# Redesigning a minibinder against a cryptophyte protein

The target was the U3 small nucleolar RNA-associated protein 6 N-terminal domain-containing protein from Cryptophyceae. The starting design, a 74-residue minibinder, lay with its third and fourth helices against a mostly helical patch of it. No binding was measured: every structure was computed, and every outcome was inferred from those structures.

Target sequence: MADAVQVLIEEMVPELQELGEHKLLTKEEIRTIVKRRTDFEYRLRKRAAEKNDFMKYIEYEDALDKLLCARKNKLAKKIKFRDSKFASIKNIHFIYERCLRKFKQDIGLWLEWIAFAKSQKSTKMLSKILARALQVM

Starting design: SDDDIEFLRRILEENGGDSSAAYEAAKEERRRDGKPAFSKSFVLLMAEFLEFLEEADPEERAEAMEILRAALRN

Here is the predicted structure of the unmutated complex.
């Protein structure tokens, strides 16, 4: 039976392959992303996982999103992807959710997630984050 | 509860949206009424939520209020 990290990483591969087909990522870059995400995911599963482990993963995913957005903007041709946002954005939300499940009374982390959601202009997600924060705090 | 939301909306408006000032003002009014104070974090988050509502269109505002009501019922 594949472990939970391997399942999660395998589910990310189709989007990475699509990005490669559109020349937004090289095969080497895809391999690096898979390795880095795998390493981060195993760190988050440790009982001693710290807030900084989650924040480093978020930082990586944020840098990746910025890189992909910049490359997309330089394309001479508008390419319509299946999703309007790269999967790294969804991953950042998932990382924050897991972080705040563990550190649920950390108002600073809640505010960070809220700021991120504002930067992505996702009003439905933002309202859900705010409502959850108000429920927990 | 809807009463708590409207209470904090009023207090925040009276304090210019300053969550720290609103926290202290709400704490004093709740003390006089014999009610427990809201946490500073809760008041801060409510201020963020109300700011969101002010910027949202009517459909988004109604949806967000329903999500909050559902979350607070549990």
């Amino acid at each position: 039976m594949a472990d939970a990290v391997q399942v999660l990483i395998e589910e990310m591969v189709p989007e990475l392959q699509e990005l490669g087909e559109h020349k937004l990522l090289t095969k080497e870059e895809i391999r690096t992303i898979v390795k880095r995400r795998t390493d981060f995911e195993y760190r988050l599963r440790k009982r001693a996982a710290e807030k900084n482990d989650f924040m480093k993963y978020i930082e990586y995913e944020d840098a990746l999103d910025k890189l992909l957005c910049a490359r997309k903007n330089k394309l001479a041709k508008k390419i319509k992807f299946r999703d309007s946002k790269f999967a790294s954005i969804k991953n950042i939300h998932f990382i924050y959710e897991r972080c705040l499940r563990k550190f649920k009374q950390d108002i600073g982390l809640w505010l960070e997630w809220i700021a991120f959601a504002k930067s992505q202009k996702s009003t439905k997600m933002l309202s859900k984050i705010l409502a959850r924060a108000l429920q927990v705090m | 509860s809807d009463d708590d939301i409207e209470f904090l909306r009023r207090i925040l408006e009276e304090n210019g949206g300053d969550s720290s000032a609103a926290y202290e003002a709400a704490k004093e009014e709740r003390r006089r009424d014999g009610k427990p104070a809201f946490s500073k974090s809760f008041v801060l988050l409510m201020a963020e939520f109300l700011e969101f509502l002010e910027e949202a269109d009517p459909e988004e505002r109604a949806e967000a209020m329903e999500i909050l009501r559902a979350a607070l019922r549990n």

Below, positions up to 74 belong to the binder and those above 100 to the target. On helix 3, Ser41 and Leu44 met the target's Ile107 and Leu111, while Phe42, Leu45, Met46 and Phe49 gathered around Leu134. Glu48 formed a salt bridge with Lys118, and Phe52 lay among Thr123, Leu126, Ser127 and Leu130. On helix 4, Glu60 hydrogen-bonded to Thr123, Glu63 paired with Lys124, and Ile67 leaned on Lys128. Leu68, Ala71 and Leu72 together covered Ala131, Leu134 and Gln135. Each step altered the best design so far, called the incumbent.

1. The first step put tryptophan in place of Leu44, valine in place of Phe49, and tyrosine in place of both Glu51 and Ala64. Relative to the incumbent, predicted binding was far worse. Trp44 moved from Leu111 to Ile107, Val49 kept Leu130 but lost Leu134, and neither tyrosine made substantial contact. Met46 also left Leu134, so poorer coverage of that leucine may have contributed.

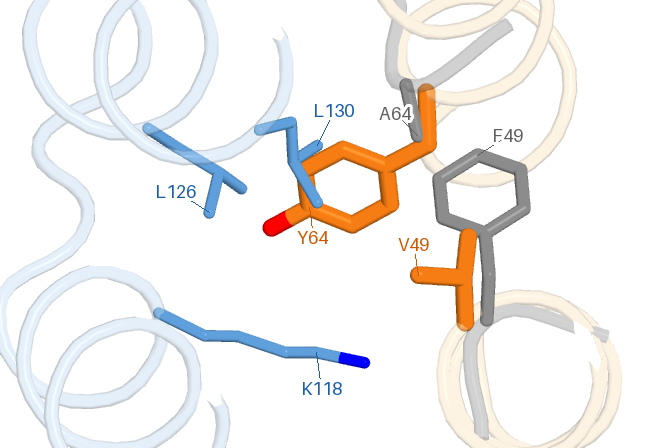
Valine in place of Phe49 and tyrosine in place of Ala64 near target Lys118, Leu126 and Leu130, with the old binder laid onto the new pose (old side chains gray, new orange, target blue). In every panel, a dashed line is a polar contact in that particular model; a bond that most other predictions lack is treated as absent in the text.

2. Leucine in place of Phe42, isoleucine in place of Val43, arginine in place of Glu63 and valine in place of Ala71 seemed to hurt predicted binding greatly. The binder could not be placed reliably. Arginine put a positive charge where glutamate had paired with Lys124, a plausible cost that was not tested separately.

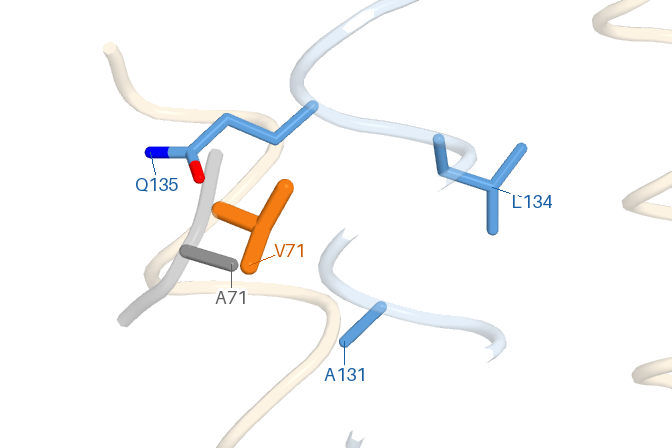
Valine in place of Ala71, laid onto the earlier design's pose, with target Ala131, Leu134 and Gln135.

3. Proline in place of Ala64 was computed to be a large regression from the incumbent. Alanine had only grazed Ser127, yet the Glu63 salt bridge disappeared, as did the contacts of Ile67 with Lys128 and Leu68 with Ala131. Proline lacks the amide hydrogen used in helical bonding and probably distorted helix 4.

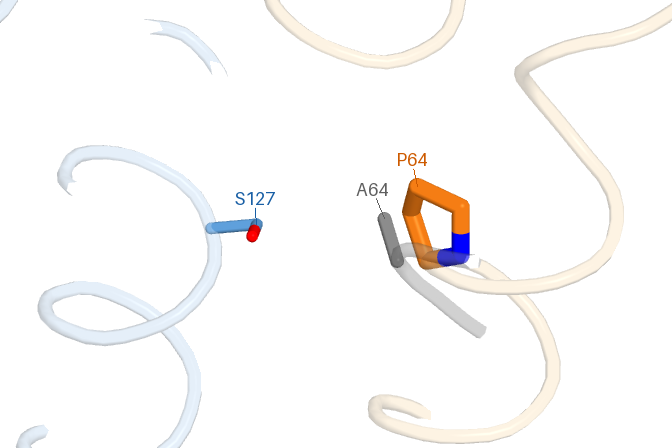
Proline in place of Ala64, with target Ser127.

4. With leucine in place of Ser41, lysine in place of Leu45, tyrosine in place of Ile67 and histidine in place of Ala71, the binder was expected to bind far worse than the incumbent. No trustworthy complex emerged. Leu45 had nestled among Ile107, Ala133, Leu134 and Met137, making a charge in these nonpolar surroundings one suspect.

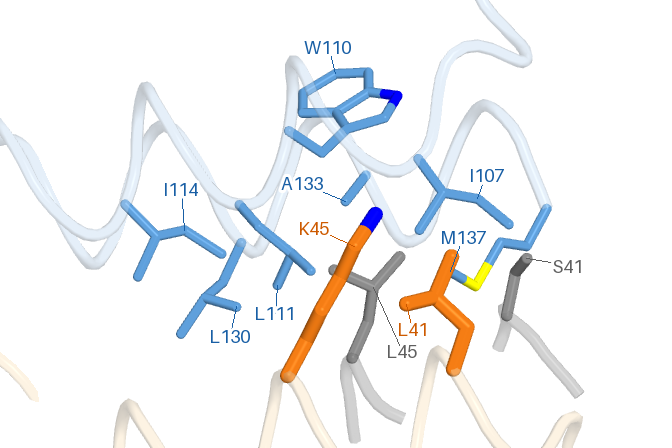
Lysine in place of Leu45 and leucine in place of Ser41, with target residues including Ile107, Ala133 and Met137.

5. Tyrosine in place of Phe52 appeared to weaken modelled binding. The ring still met Thr123, Leu126 and Ser127 but lost Leu130, and Ile67 came away from Lys128. Accommodating the added hydroxyl may have pushed the ring out of its best position.

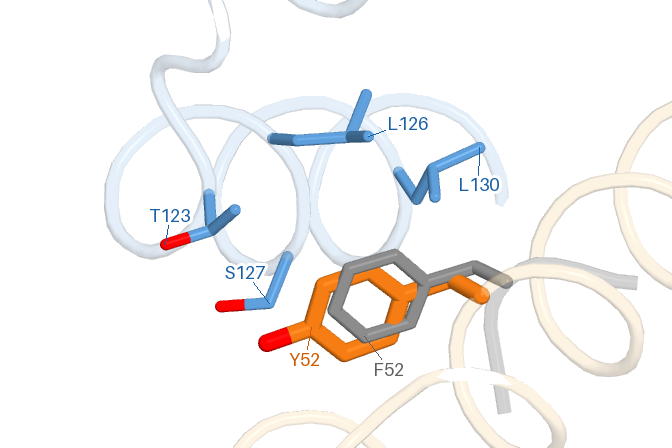
Tyrosine in place of Phe52, with target Thr123, Leu126, Ser127 and Leu130.

6. Methionine in place of Phe42, tyrosine in place of Leu44, valine in place of Glu48 and tryptophan in place of Glu51 gave a large predicted regression. The binder's position was too uncertain to interpret. Valine could not keep the Lys118 salt bridge, but nothing singled out that loss as the cause.

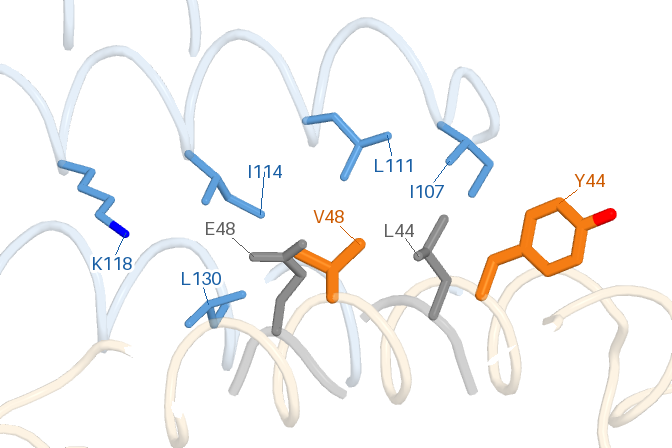
Valine in place of Glu48 and tyrosine in place of Leu44, with target residues including Leu111, Ile114 and Lys118.

7. Valine in place of Ala71, now alone, was predicted to bind worse than the incumbent. Alanine had rested against Ala131 and Gln135, with a backbone hydrogen bond to the latter. Valine touched Leu134 and Gln135 without that bond, and Leu68 also lost Ala131. A branched side chain probably hindered the close approach of the helices.

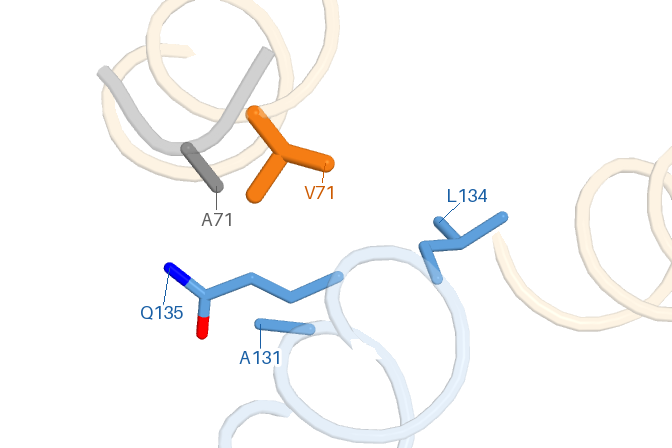
Valine in place of Ala71 near target Ala131, Leu134 and Gln135, with the old binder laid onto the new pose.

8. Histidine in place of Phe52 seemed to help predicted binding, and this variant became the incumbent. Histidine retained phenylalanine's contacts with Thr123, Leu126, Ser127 and Leu130 and added a hydrogen bond to Ser127. Ile67 also reached Ser127, although Glu60 lost its hydrogen bond to Thr123. A compact ring bearing nitrogen atoms apparently suited a site lined with both leucines and hydroxyl groups.

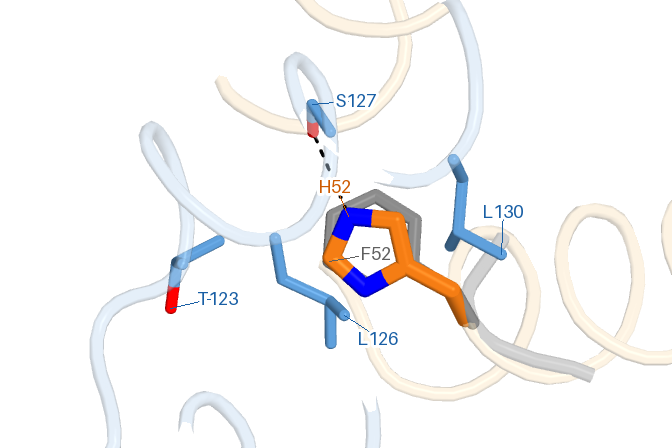
Histidine in place of Phe52, with target Thr123, Leu126, Ser127 and Leu130.

9. Glutamate in place of Arg9 was a large computed regression from the new incumbent. Neither residue, on helix 1, held any contact with the target, yet Leu45 shifted from Ala133 and Leu134 toward Trp110 and Leu111. The charge reversal may have disturbed the binder's own fold; the contacts offered no direct explanation.

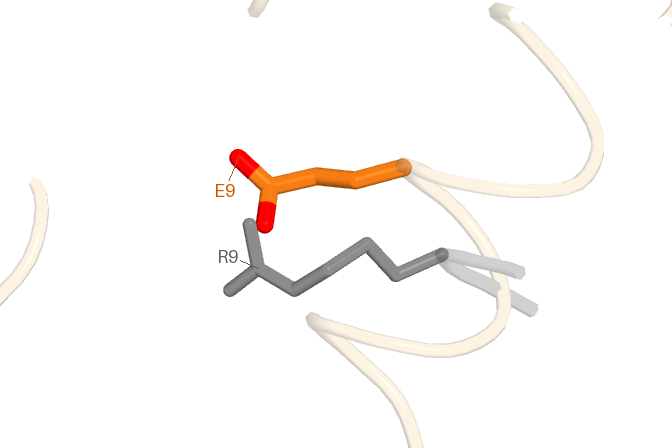
Glutamate in place of Arg9, with no target residue near enough to draw.

10. Tyrosine in place of Ser39, valine in place of Phe42, leucine in place of Phe49 and glutamine in place of Leu68 left expected binding far below the incumbent's. No dependable pose was found. Both phenylalanines and Leu68 had touched Leu134, so smaller or more polar replacements may have undone that hydrophobic cluster.

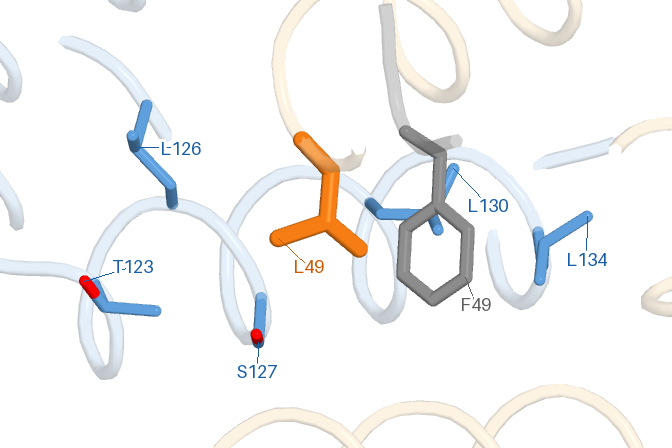
Leucine in place of Phe49, with target residues including Leu130 and Leu134.

11. Proline in place of Ala21 appeared to harm modelled binding severely. The position lay on helix 2, outside the interface, but Leu45 lost Ala133, Leu134 and Met137. Disrupting a supporting helix plausibly changed how helix 3 met the target.

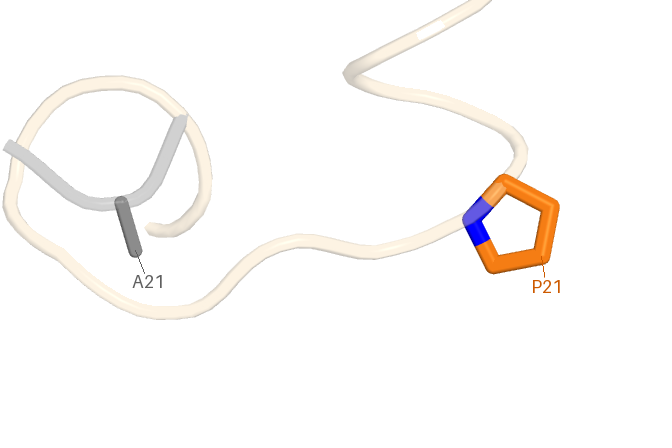
Proline in place of Ala21, with the old binder laid onto the new pose and no target residue within drawing range.

12. Glutamine in place of Arg30, isoleucine in place of Glu48, leucine in place of Ala56 and arginine in place of Ile67 gave a predicted improvement, and all were carried forward with His52. Ile48 exchanged the Lys118 salt bridge for contact with Leu130, while Leu56 reached Thr123 from a loop. Arg67 lay against Ala131 and Lys128, despite the lysine's like charge, and Gln30 stayed clear of the target. Glu60 and Glu63 no longer packed against it. Added nonpolar contact may have outweighed these costs, though no substitution could be credited individually.

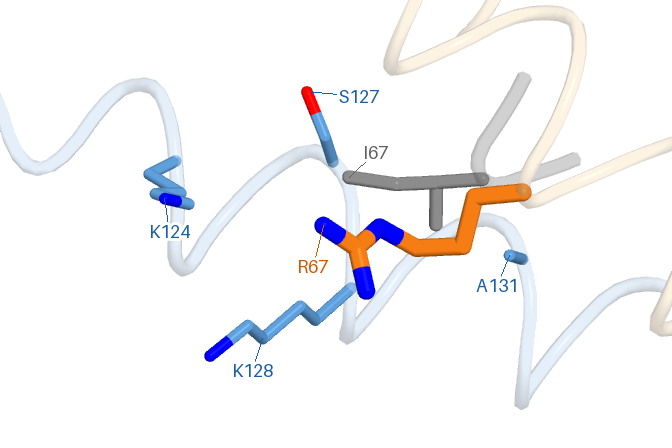
Arginine in place of Ile67, with target Lys124, Ser127, Lys128 and Ala131.

13. Relative to this incumbent, phenylalanine in place of Leu56 was predicted to bind worse. The ring touched Ser127 as well as Thr123, but His52 lost both, including its hydrogen bond. The larger residue probably crowded the histidine, and a new bond from Arg67 to Ser127 apparently did not compensate.

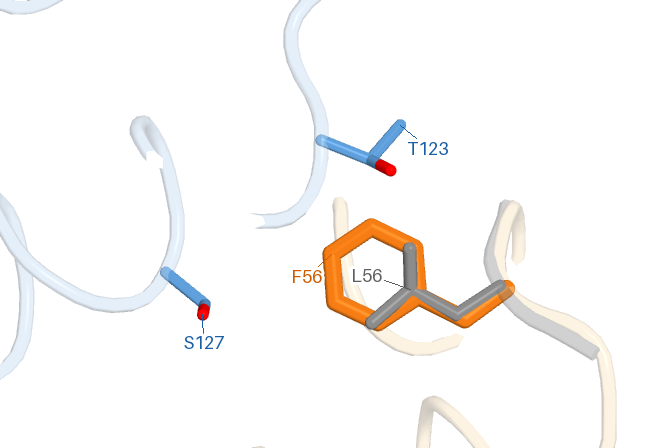
Phenylalanine in place of Leu56, with target Thr123 and Ser127.

14. Alanine in place of Phe42, phenylalanine in place of Leu44, isoleucine in place of Leu56 and arginine in place of Leu68 seemed to hurt computed binding greatly. The arrangement of the complex remained unresolved. Removing a ring and introducing a charge beside Leu134 were possible causes.

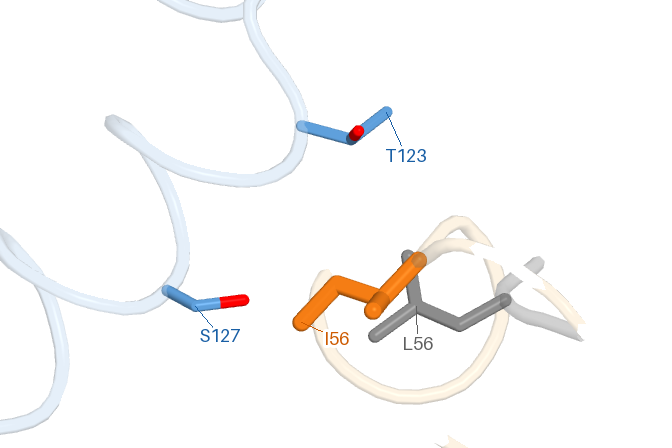
Isoleucine in place of Leu56, laid onto the earlier design's pose, with target Thr123 and Ser127.

15. Tyrosine in place of Phe42, histidine in place of Leu56, leucine in place of Ala71 and tyrosine in place of Asn74 produced a steep predicted regression. Tyr42, His56 and Leu71 kept their predecessors' packing partners, but the backbone hydrogen bond to Gln135 vanished and Leu72 left Leu134. As in step 7, bulk at position 71 may have interfered.

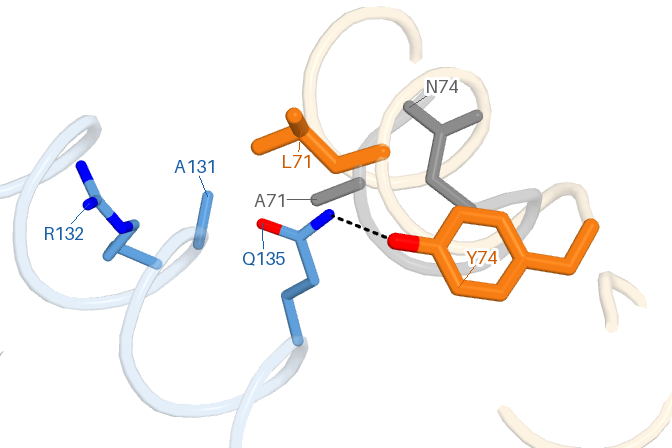
Leucine in place of Ala71 and tyrosine in place of Asn74, with target Ala131, Arg132 and Gln135.

16. Valine in place of Ser39 was expected to bind far worse than the incumbent. A glancing contact with Met137 disappeared, and Leu68 lost Ala131. These small changes hardly explained so large an effect, although the loop may have needed serine's small size or polarity.

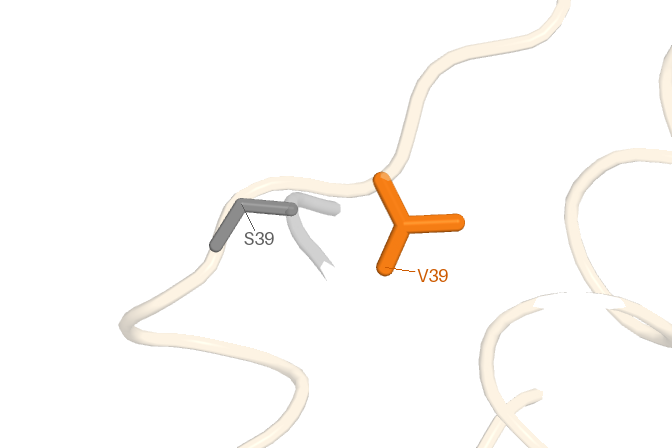
Valine in place of Ser39, with the old binder laid onto the new pose and no target residue close enough to show.

17. Serine in place of His52, asparagine in place of Ala64, phenylalanine in place of Ala71 and glutamine in place of Leu72 appeared to weaken predicted binding sharply. The binder shifted on the target. Ser52 kept only Leu130, Phe71 moved to Leu134 and Met137, and Gln72 found no stable partner. Asn64 hydrogen-bonded to Ser127, but Ser41, Phe42 and Leu44 lost their former contacts, suggesting a poorer overall fit.

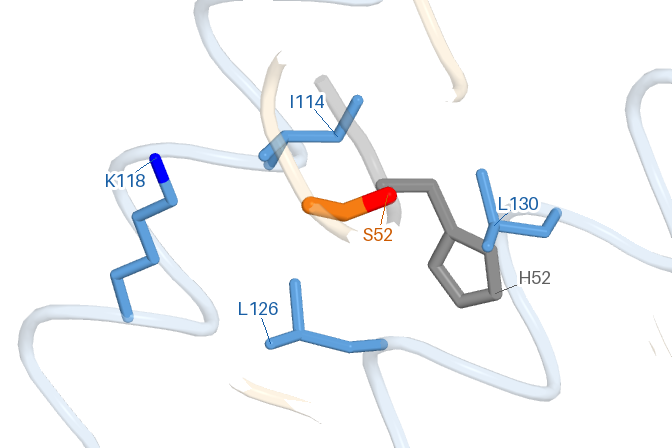
Serine in place of His52 near target Ile114, Lys118, Leu126 and Leu130, with the old binder laid onto the new pose.

18. Valine in place of Ile5, leucine in place of Phe42, tyrosine in place of His52 and proline in place of Glu59 amounted to a large computed regression. Tyr52 hydrogen-bonded to the Thr123 backbone instead of Ser127, and Leu56 lost Thr123. Leu42 still met Leu134, while Val5 and Pro59 stayed off the target. The result echoed step 5, though the other substitutions could also have mattered.

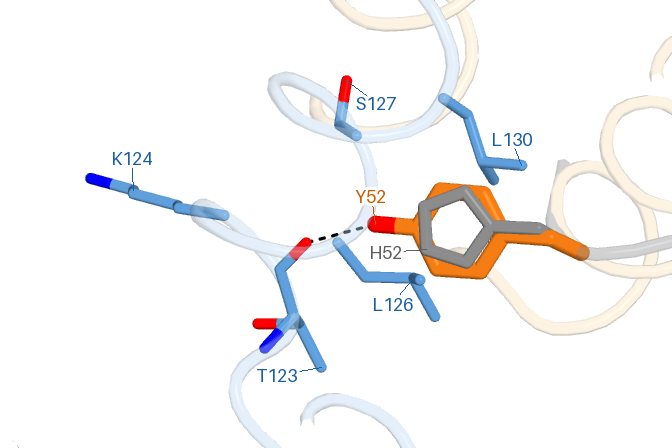
Tyrosine in place of His52, with target Thr123, Lys124, Leu126, Ser127 and Leu130.

19. Serine in place of His52, by itself, was predicted to bind far worse than the incumbent. The binder no longer had a well-defined position. Serine was presumably too short to span Thr123, Leu126, Ser127 and Leu130, implying that polarity without a ring's packing was insufficient.

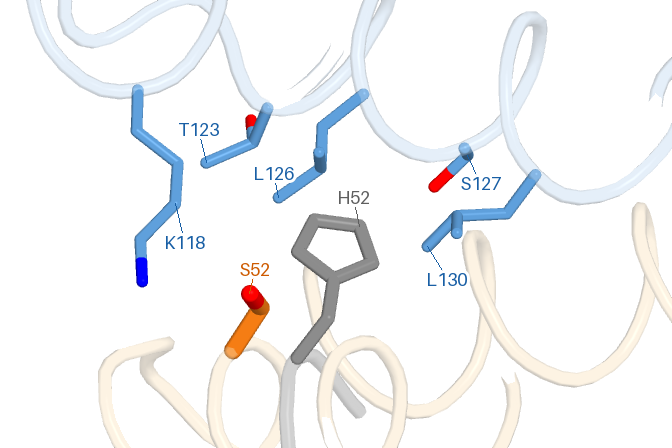
Serine in place of His52, with target Lys118, Thr123, Leu126, Ser127 and Leu130.

The best design was that of step 12, carrying Gln30, Ile48, His52, Leu56 and Arg67. Its interface was modelled with confidence, and it was predicted to bind far better than the starting design.

Final design: SDDDIEFLRRILEENGGDSSAAYEAAKEEQRRDGKPAFSKSFVLLMAIFLEHLEELDPEERAEAMERLRAALRN

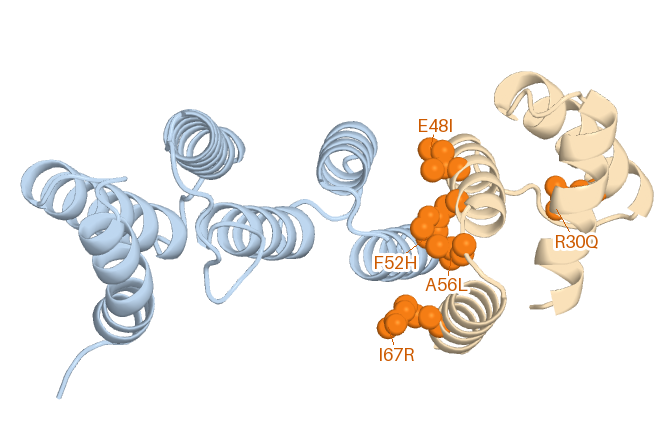
The whole final complex, with the target pale blue, the binder pale orange and side chains differing from the start as orange spheres.

The predictions favored a hydrophobic face over the target's Leu130 and Leu134, supplied by Phe42, Leu45, Met46, Ile48, Phe49, Leu68 and Leu72, with Ser41 and Leu44 extending it to Ile107 and Leu111. Most of these positions were varied only in combination, if at all, so their exact preferences remained open. The clearest preference was at position 52, for a compact ring that could both pack and hydrogen-bond to Ser127. Beside it, leucine at 56 fared better than phenylalanine, and at 71 alanine fared better than valine against Ala131 and Gln135. Ile48 and Arg67 were favored as members of a group, which also showed that the Lys118 salt bridge could be given up.

The predictions argued against tyrosine or serine at 52, extra bulk at 56 or 71, proline within helices, and combinations that put smaller, polar or charged side chains around Leu134. They also favored retaining Arg9 and Ser39, which seemed to matter despite little or no contact with the target.